# Fitting a nanobody to a plant cystatin domain

This site on a cystatin domain-containing protein from Pentapetalae poses a mixed chemical problem. A helix sets acidic and basic side chains close together, while a neighboring strand offers both greasy side chains and backbone groups that can hydrogen-bond. The binding outcomes below, like the structures, are computational estimates and have not been measured.

Target sequence: MAKGTLHQFTTFLTLLLLTVILFHSFQVNGLGGRIVGGRTKVKNVKSNQEIQQLGRYCVEEYNRGQQRFHHGSGGQRLSFDEVVEAETQVVSGIKYYLKISAVKPNGVPKNFDAVVVVKAWENYRELLNFSPSKNN

Starting nanobody (VHH): QVQLVESGGGLVQAEGSLRLSCLVSGDYFSYSSMGWYRQAPGKQREFVARISVSGSTRYADSVRGRFTISKDNSKKTLYLQMGSLQPEDTAVYYCRLFDSGTYWGQGTQVTVSS

A model of the two together, with the target as the first chain:
Amino acid sequence: MAKGTLHQFTTFLTLLLLTVILFHSFQVNGLGGRIVGGRTKVKNVKSNQEIQQLGRYCVEEYNRGQQRFHHGSGGQRLSFDEVVEAETQVVSGIKYYLKISAVKPNGVPKNFDAVVVVKAWENYRELLNFSPSKNN
Amino acid sequence: QVQLVESGGGLVQAEGSLRLSCLVSGDYFSYSSMGWYRQAPGKQREFVARISVSGSTRYADSVRGRFTISKDNSKKTLYLQMGSLQPEDTAVYYCRLFDSGTYWGQGTQVTVSS
Repeated sequence: MAKGTLHQFTTFLTLLLLTVILFHSFQVNGLGGRIVGGRTKVKNVKSNQEIQQLGRYCVEEYNRGQQRFHHGSGGQRLSFDEVVEAETQVVSGIKYYLKISAVKPNGVPKNFDAVVVVKAWENYRELLNFSPSKNN
Repeated sequence: QVQLVESGGGLVQAEGSLRLSCLVSGDYFSYSSMGWYRQAPGKQREFVARISVSGSTRYADSVRGRFTISKDNSKKTLYLQMGSLQPEDTAVYYCRLFDSGTYWGQGTQVTVSS
């Protein structure tokens, strides 16, 4: 009696769910599927608390590497100042491209470029690269 | 421009050891996360080991306890010490360096005979 109607409901619900999933993928990743998302500039970086905390993480990771691979004096410990620019790219997570202002022990601010990947669903974060900006 | 050159591969008997080296040209070595990957015939390239910018290490479950990743900043060389080698470790091993993109070496063949 209701089998045909229930089948149509489940088919319609399935299509609706697929449409919602595709719509969210389209909104986040963009259509075309080349690189999963292009690089997108982040607005209001200086007031974005999440971005600023991520920049601080990058500097702290760099400092740990300096301490581990140098016996203190060889690697200069940086003090995080702020993230001045950021771009994002959707990958298997979000890849952040940060321009970070940080200060050497001698007190002169310099810009550094950092690449960091975040996979929130795995509680995963890794600094891939941290280097002086070429245009200081 | 960055170039990565692997060496140290070869033929070794089961339970043997090898040390792979990856010499990096250019200025990126001390700023980058680096790793080793491998590809056996007919399989996809798979993760083996990684060392982060902070010096933290990570390993595939299949090699944990047998392989050790390390680096020497003064020699700009990434290492993979492989112990207790088994035939299943037979593959081409690739060095990888991360920056805004990614760089791969051309690979070095490791063959483990029984």

Numbering is sequential along each chain, not by an antibody scheme. Each round mutates the nanobody and is compared with the template, the best design so far.

## Round 1: Ser52Leu

Ser52 in CDR2 only grazes target Glu126. What does leucine do here?

Prediction: The mutation is advantageous and enters the template. Leu52 rests against Glu126, probably filling space that serine leaves open. Binder Ser56 gains a hydrogen bond to target Arg68, while binder Phe98 loses its backbone bond to Asn129.

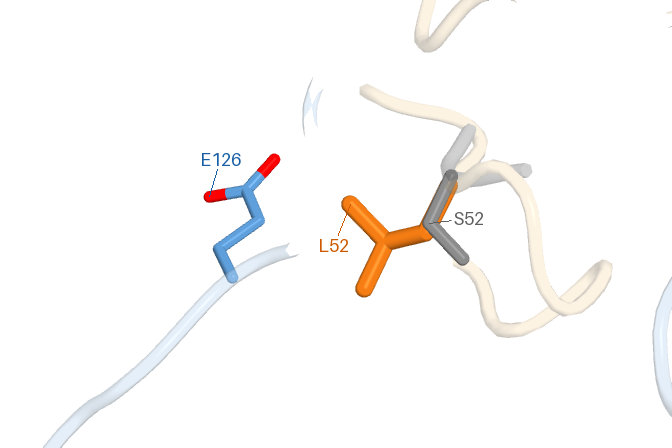
Ser52Leu beside Glu126, with the old side chain gray, the new one orange and target residues blue. The close-ups each come from a single predicted structure, whose polar contacts are dashed; the text counts only contacts that most of the models share.

## Round 2: Tyr31Leu, Ser33Phe, Gly55Pro

In CDR1, Tyr31 lies along target Phe130, Ser131 and Pro132, while Ser33 bonds to Glu126 and Leu128. Gly55 in CDR2 skims the helix. How does this trio fare?

Prediction: It is severely deleterious, and no reliable pose emerges. Disturbed backbone pairing between CDR1 and the target strand is plausible, but no mutation can be singled out.

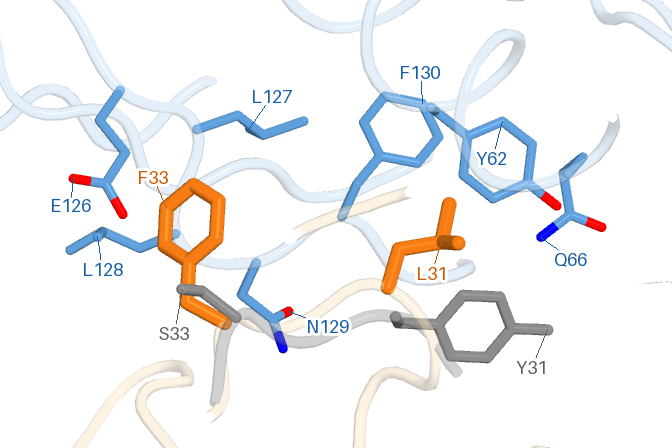
Ser33Phe and Tyr31Leu, overlaid on the template pose, near target Leu128, Asn129 and Phe130.

## Round 3: Ser54Glu

Ser54 in CDR2 hydrogen-bonds to target Glu61 and, through its backbone, to Arg68. What follows from making it acidic?

Prediction: The modelled interaction gets much weaker. Glu54 forms a salt bridge with Arg68, but the bonds from position 54 to Glu61 and from binder Ser56 to Arg68 disappear. Repulsion from Glu61 probably adds to the cost.

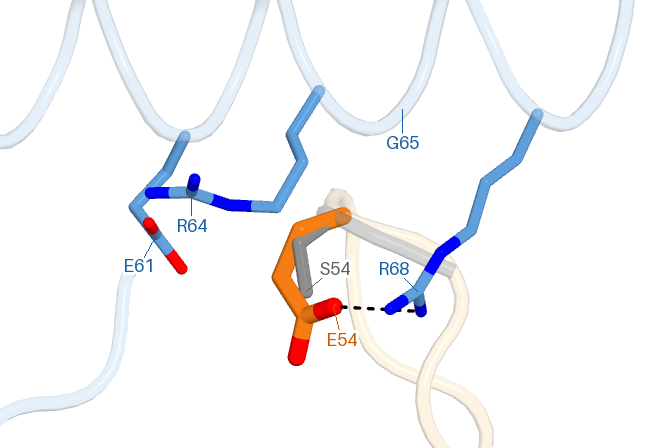
Ser54Glu among target Glu61, Arg64 and Arg68.

## Round 4: Ser54Thr

How does threonine compare with the serine that bonds to target Glu61?

Prediction: It comes out far behind. Thr54 still touches Glu61 and keeps the backbone bond to Arg68, but the Glu61 hydrogen bond is gone. The added methyl may keep the hydroxyl from pointing toward its partner.

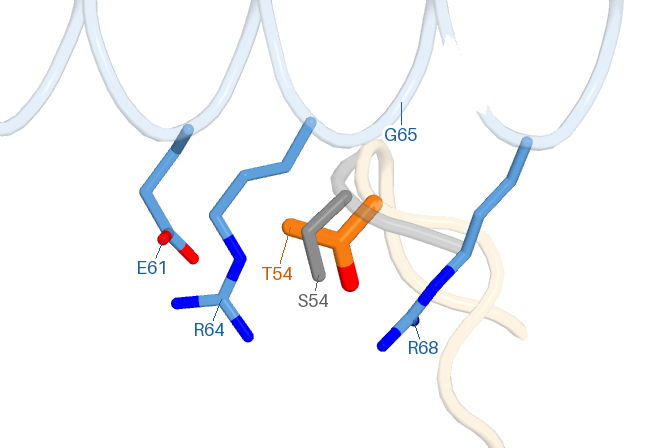
Ser54Thr beside target Glu61 and Arg68.

## Round 5: Tyr28Arg, Tyr31Gln, Ser54Glu

Tyr28 in CDR1 has no lasting target contact, Tyr31 covers Phe130 to Pro132, and Ser54 bonds to Glu61. What happens when all three change?

Prediction: Predicted binding is much weaker, with no dependable pose. Ser54Glu is damaging alone, so this says little about the tyrosines.

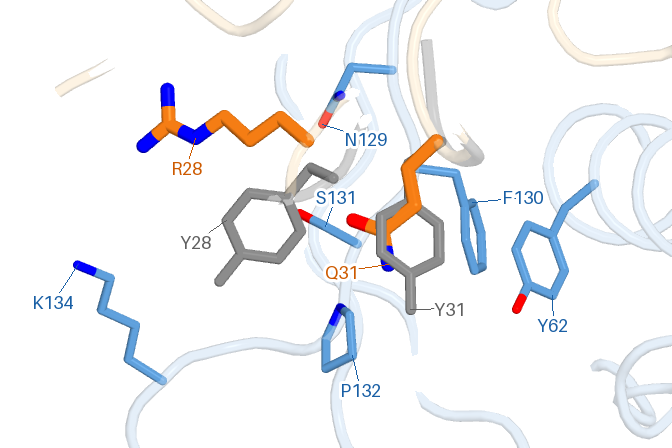
Tyr31Gln and Tyr28Arg near target Phe130, Pro132 and Lys134.

## Round 6: Tyr28Ile, Met34Leu, Gly101Asp

Neither Tyr28 and Met34 in CDR1 nor Gly101 in CDR3 touches the target consistently. What does replacing them do?

Prediction: The set is beneficial, and all three join the template. Ile28 brushes target Asn129, while Leu34 and Asp101 make no stable contact. The contacts do not explain the gain.

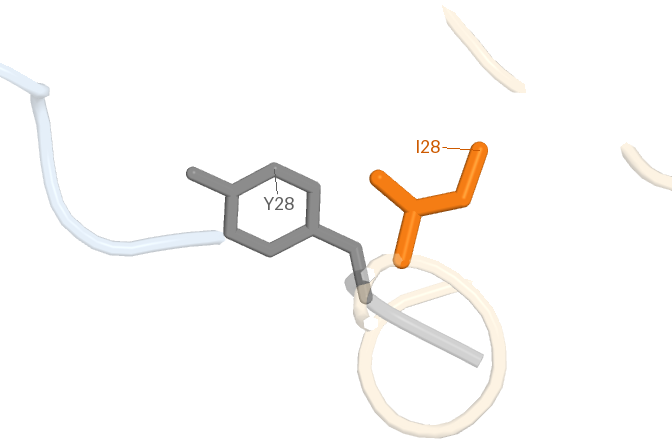
Tyr28Ile, with the old binder overlaid on the new pose and no target residue near enough to draw.

## Round 7: Ile51Leu, Ser54Phe

In CDR2, Ile51 grazes target Phe69 and Ser54 bonds to Glu61 and Arg68. How does this more hydrophobic loop fare?

Prediction: The pair is highly damaging. Leu51 loses contact, and Phe54 leans on Glu61 and Gly65 without either hydrogen bond. Binder Gly55 also loses its Arg68 bond, though Asp99 gains one to Asn129. Losing the helix bonds probably dominates.

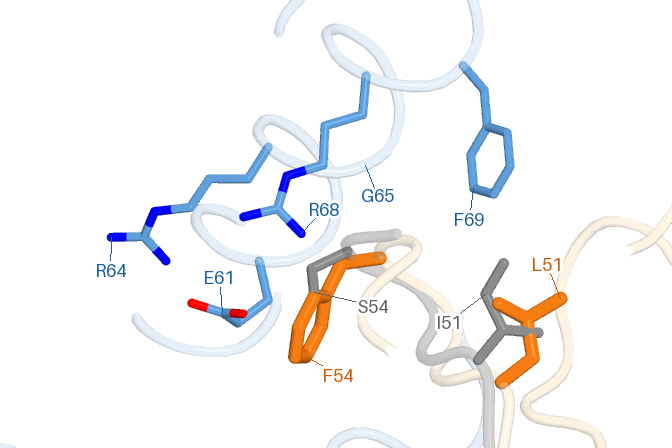
Ser54Phe and Ile51Leu by target Glu61, Gly65 and Phe69.

## Round 8: Ile28Tyr, Ser30Asp, Asp99Ser

Ile28 brushes target Asn129, Ser30 in CDR1 has no regular partner, and Asp99 in CDR3 skims Val115 and Asn129. What is their combined effect?

Prediction: The set is neutral, and the template stands. Tyr28 grazes Lys134, Asp30 grazes His70, and Ser99 keeps the same light contacts. Elsewhere, binder Ser33 trades Glu126 for the Leu127 backbone, Arg50 settles against Glu126 and Ser56 releases Arg68. These shifts may cancel.

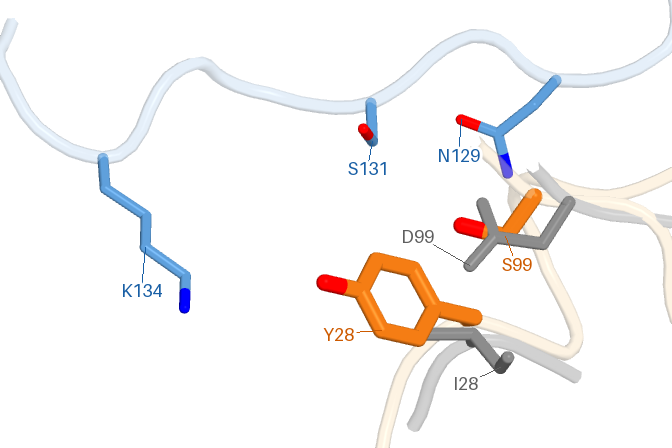
Asp99Ser and Ile28Tyr near target Asn129, Ser131 and Lys134.

## Round 9: Tyr31Trp, Val53Ile, Gly55Ala

Tyr31 covers target Phe130 to Pro132, Val53 in CDR2 meets Leu127, and the Gly55 backbone bonds to Arg68. What does enlarging each do?

Prediction: The mutations are tolerated but bring no gain, so none is kept. Trp31 preserves the strand contacts and, like binder Asp99, adds a bond to Asn129. Ile53 also reaches Leu128, while Ala55 trades its hydrogen bond for packing against Arg68 and Phe69. Similar chemistry seems to preserve the fit.

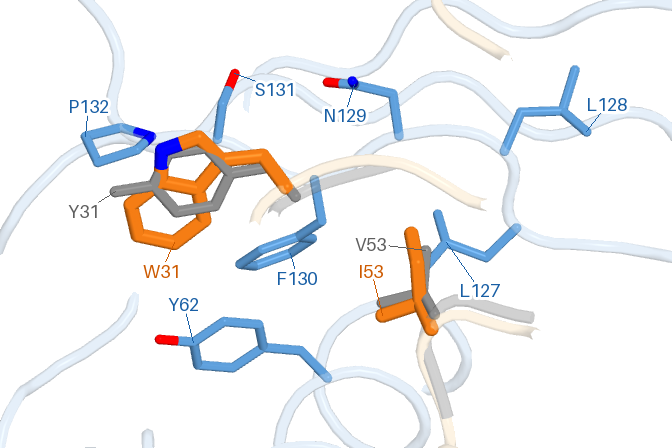
Tyr31Trp and Val53Ile along target Leu127, Leu128, Phe130 and Pro132.

## Round 10: Ile28Met, Asp99Ile

Both Ile28 and Asp99 lightly touch target Asn129. How do methionine and isoleucine compare?

Prediction: They come out behind. Met28 skims Asn129 and Ser131, and Ile99 presses against Asn129. Binder Ser33 and Asn73 gain bonds to Leu127 and His70, so the contacts offer no clear explanation, though a branched hydrophobe may suit polar Asn129 poorly.

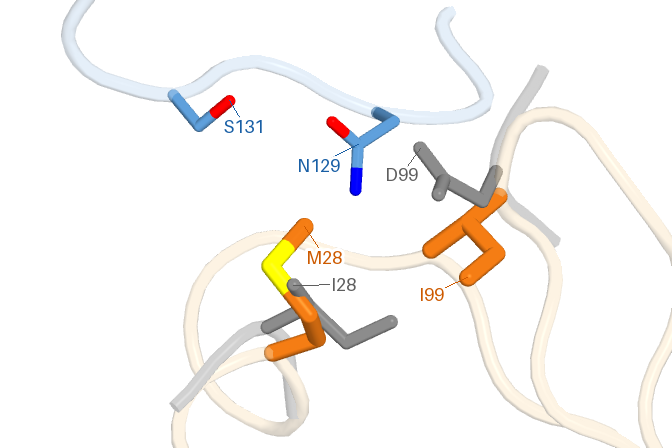
Asp99Ile and Ile28Met near target Asn129 and Ser131.

## Round 11: Ser32Leu, Gly55Arg, Phe98Ser

Ser32 in CDR1 bonds to target Asn129, Gly55 bonds to Arg68, and Phe98 in CDR3 lies against Leu128. What happens when all three loops change?

Prediction: The modelled interaction gets far weaker, and the pose is uncertain. Removing a hydroxyl, removing an aromatic ring and placing a positive charge near Arg68 could each contribute.

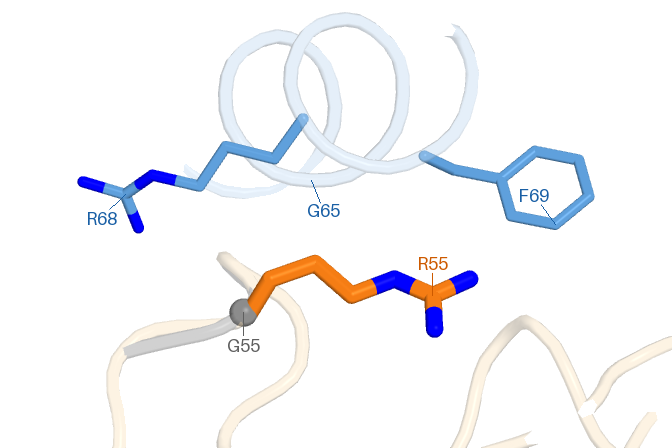
Gly55Arg by target Gly65, Arg68 and Phe69.

## Round 12: Ser32Gln, Ser56Asp, Asp99Asn

Ser32 bonds to target Asn129, Ser56 in CDR2 bonds to Arg68, and Asp99 skims Val115 and Asn129. How do these polar replacements fare?

Prediction: They are strongly deleterious. Gln32 keeps the Asn129 bond and Asn99 stays peripheral. Asp56 forms salt bridges with Arg64 and Arg68 but sits near Glu61. That repulsion, or crowding at position 32, may outweigh the new pairing.

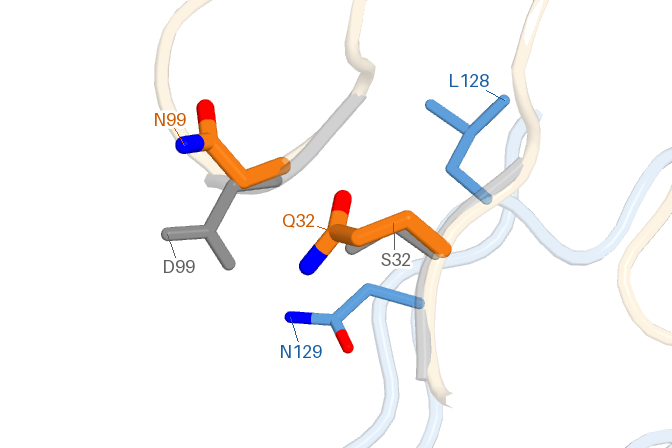
Ser32Gln and Asp99Asn near target Leu128 and Asn129.

## Round 13: Ser32Glu, Ser54Glu

These serines bond to target Asn129 and Glu61, respectively. What do two glutamates do?

Prediction: Predicted binding is far weaker, and the binder cannot be placed reliably. Ser54Glu could account for this alone, leaving the effect of Glu32 unresolved.

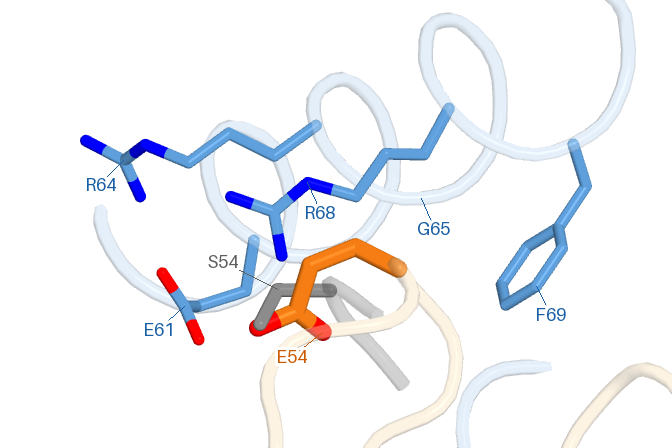
Ser54Glu, overlaid on the template pose, near target Glu61, Arg64 and Arg68.

## Round 14: Ser32Asn, Ser54Gly

What if the serines facing target Asn129 and Glu61 become asparagine and glycine?

Prediction: The variant falls far behind. Asn32 retains the Asn129 bond, but Gly54 merely skims the helix. Binder Ser56 releases Arg68, and Ser33 swaps Glu126 for the Leu127 backbone. Smallness alone seems insufficient at position 54, since the Glu61 bond is again missing.

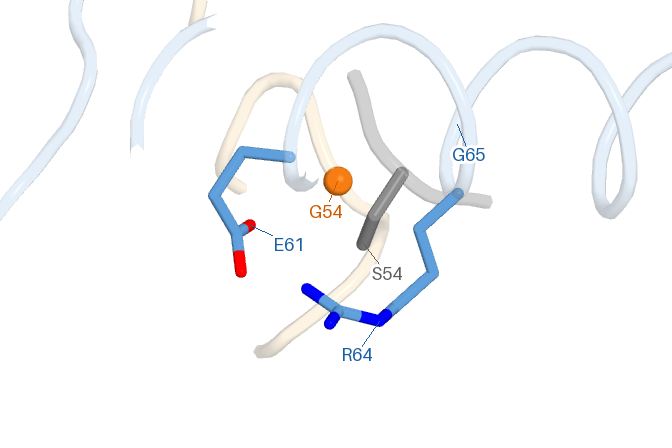
Ser54Gly beside target Glu61, Arg64 and Gly65.

## Round 15: Val53Ala, Ser100Ala

Val53 meets target Leu127, while Ser100 in CDR3 touches Tyr97 and bonds through its backbone to Lys95. What does trimming both do?

Prediction: It is very damaging, leaving no trustworthy pose. Alanine may cover Leu127 too thinly, although the two mutations cannot be separated.

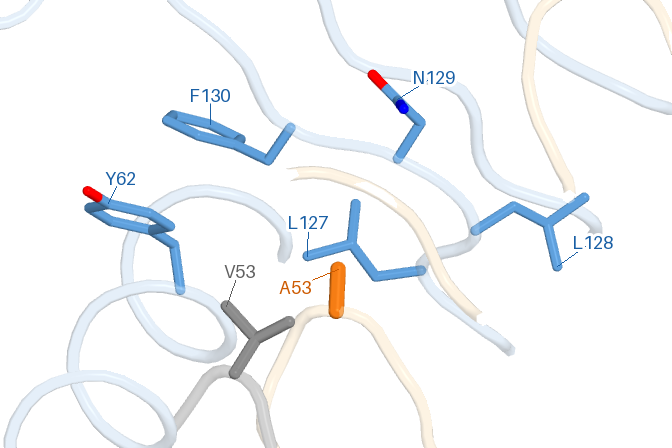
Val53Ala near target Tyr62, Leu127 and Leu128.

## Round 16: Asp99Ala, Thr102Ser

Asp99 skims target Val115 and Asn129, and Thr102 in CDR3 makes no lasting contact. How do smaller residues compare?

Prediction: The pair comes out ahead and enters the template. The contacts of Ala99 and Ser102 match the old ones and do not explain the gain. Shedding an unpaired charge at the rim might help.

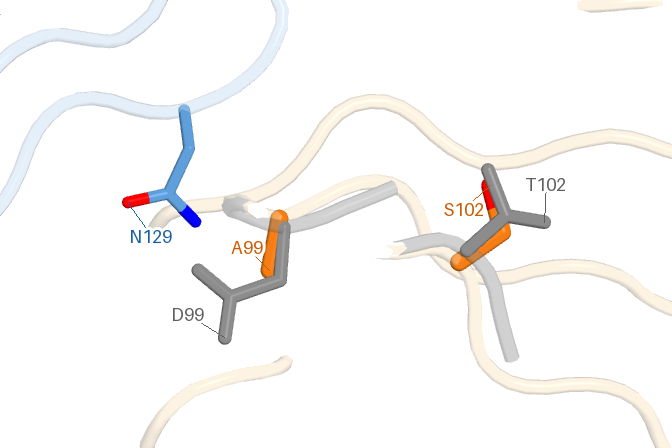
Asp99Ala and Thr102Ser, with target Asn129.

## Round 17: Ser33Gly

Ser33 pairs backbone to backbone with target Leu128 and also nestles against it. What follows from removing its side chain?

Prediction: The mutation is deleterious. Gly33 keeps the backbone bond but loses the packing, although binder Val53 gains contact with Tyr62. The serine probably fills a small space and steadies the loop.

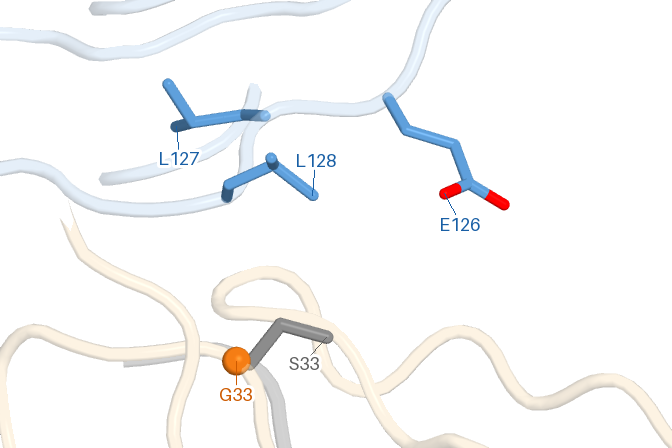
Ser33Gly beside target Glu126, Leu127 and Leu128.

## Round 18: Gly55Lys, Ala99Val

Gly55 bonds to target Arg68, and Ala99 brushes Val115 and Asn129. How do larger residues fare?

Prediction: The modelled interaction gets weaker. Lys55 lies against Gly65 and Phe69 without the Arg68 bond, and Val99 stays peripheral. Binder Ser100 gains contact with Tyr97, but framework Lys71 leaves Phe69, perhaps displaced by the new lysine.

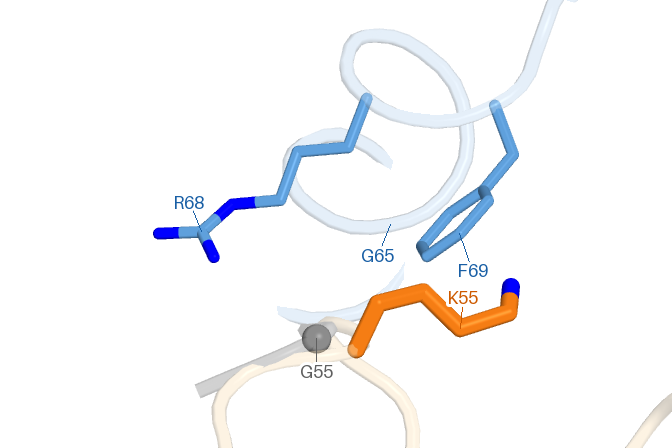
Gly55Lys by target Gly65, Arg68 and Phe69.

## The resulting design

The best design comes from round 16 and carries Tyr28Ile, Met34Leu, Ser52Leu, Asp99Ala, Gly101Asp and Thr102Ser. Its interface is confidently modelled, and predicted binding is much stronger than at the start.

Final sequence: QVQLVESGGGLVQAEGSLRLSCLVSGDIFSYSSLGWYRQAPGKQREFVARILVSGSTRYADSVRGRFTISKDNSKKTLYLQMGSLQPEDTAVYYCRLFASDSYWGQGTQVTVSS

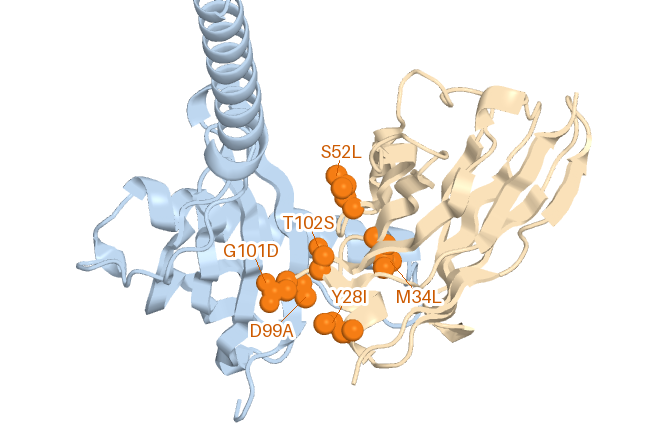
The final complex, with the target pale blue, the binder pale orange and mutated side chains as orange spheres.

## What this target wants

Along the target strand, the predictions favor CDR1 backbone pairing with Leu128 and Phe130, an aromatic residue at binder position 31, and serines at 32 and 33. Binder Leu52 and Arg50 meet Glu126 with packing and a salt bridge, valine or isoleucine at 53 covers Leu127, and Phe98 covers Leu128.

At the helix, they favor binder Ser54 bonding to Glu61, glycine or alanine at 55, and Ser56 bonding to Arg68, with Ile51 and Lys71 against Phe69. At the rim, they lean toward a small residue at 99, beside Ser100 and its backbone bond to Lys95.

They argue against replacing Ser54, stripping Ser33, or placing acids near target Glu61, even where salt bridges form. Larger residues at 32 and long basic ones at 55 also look unfavorable, though that evidence comes only from combined mutations.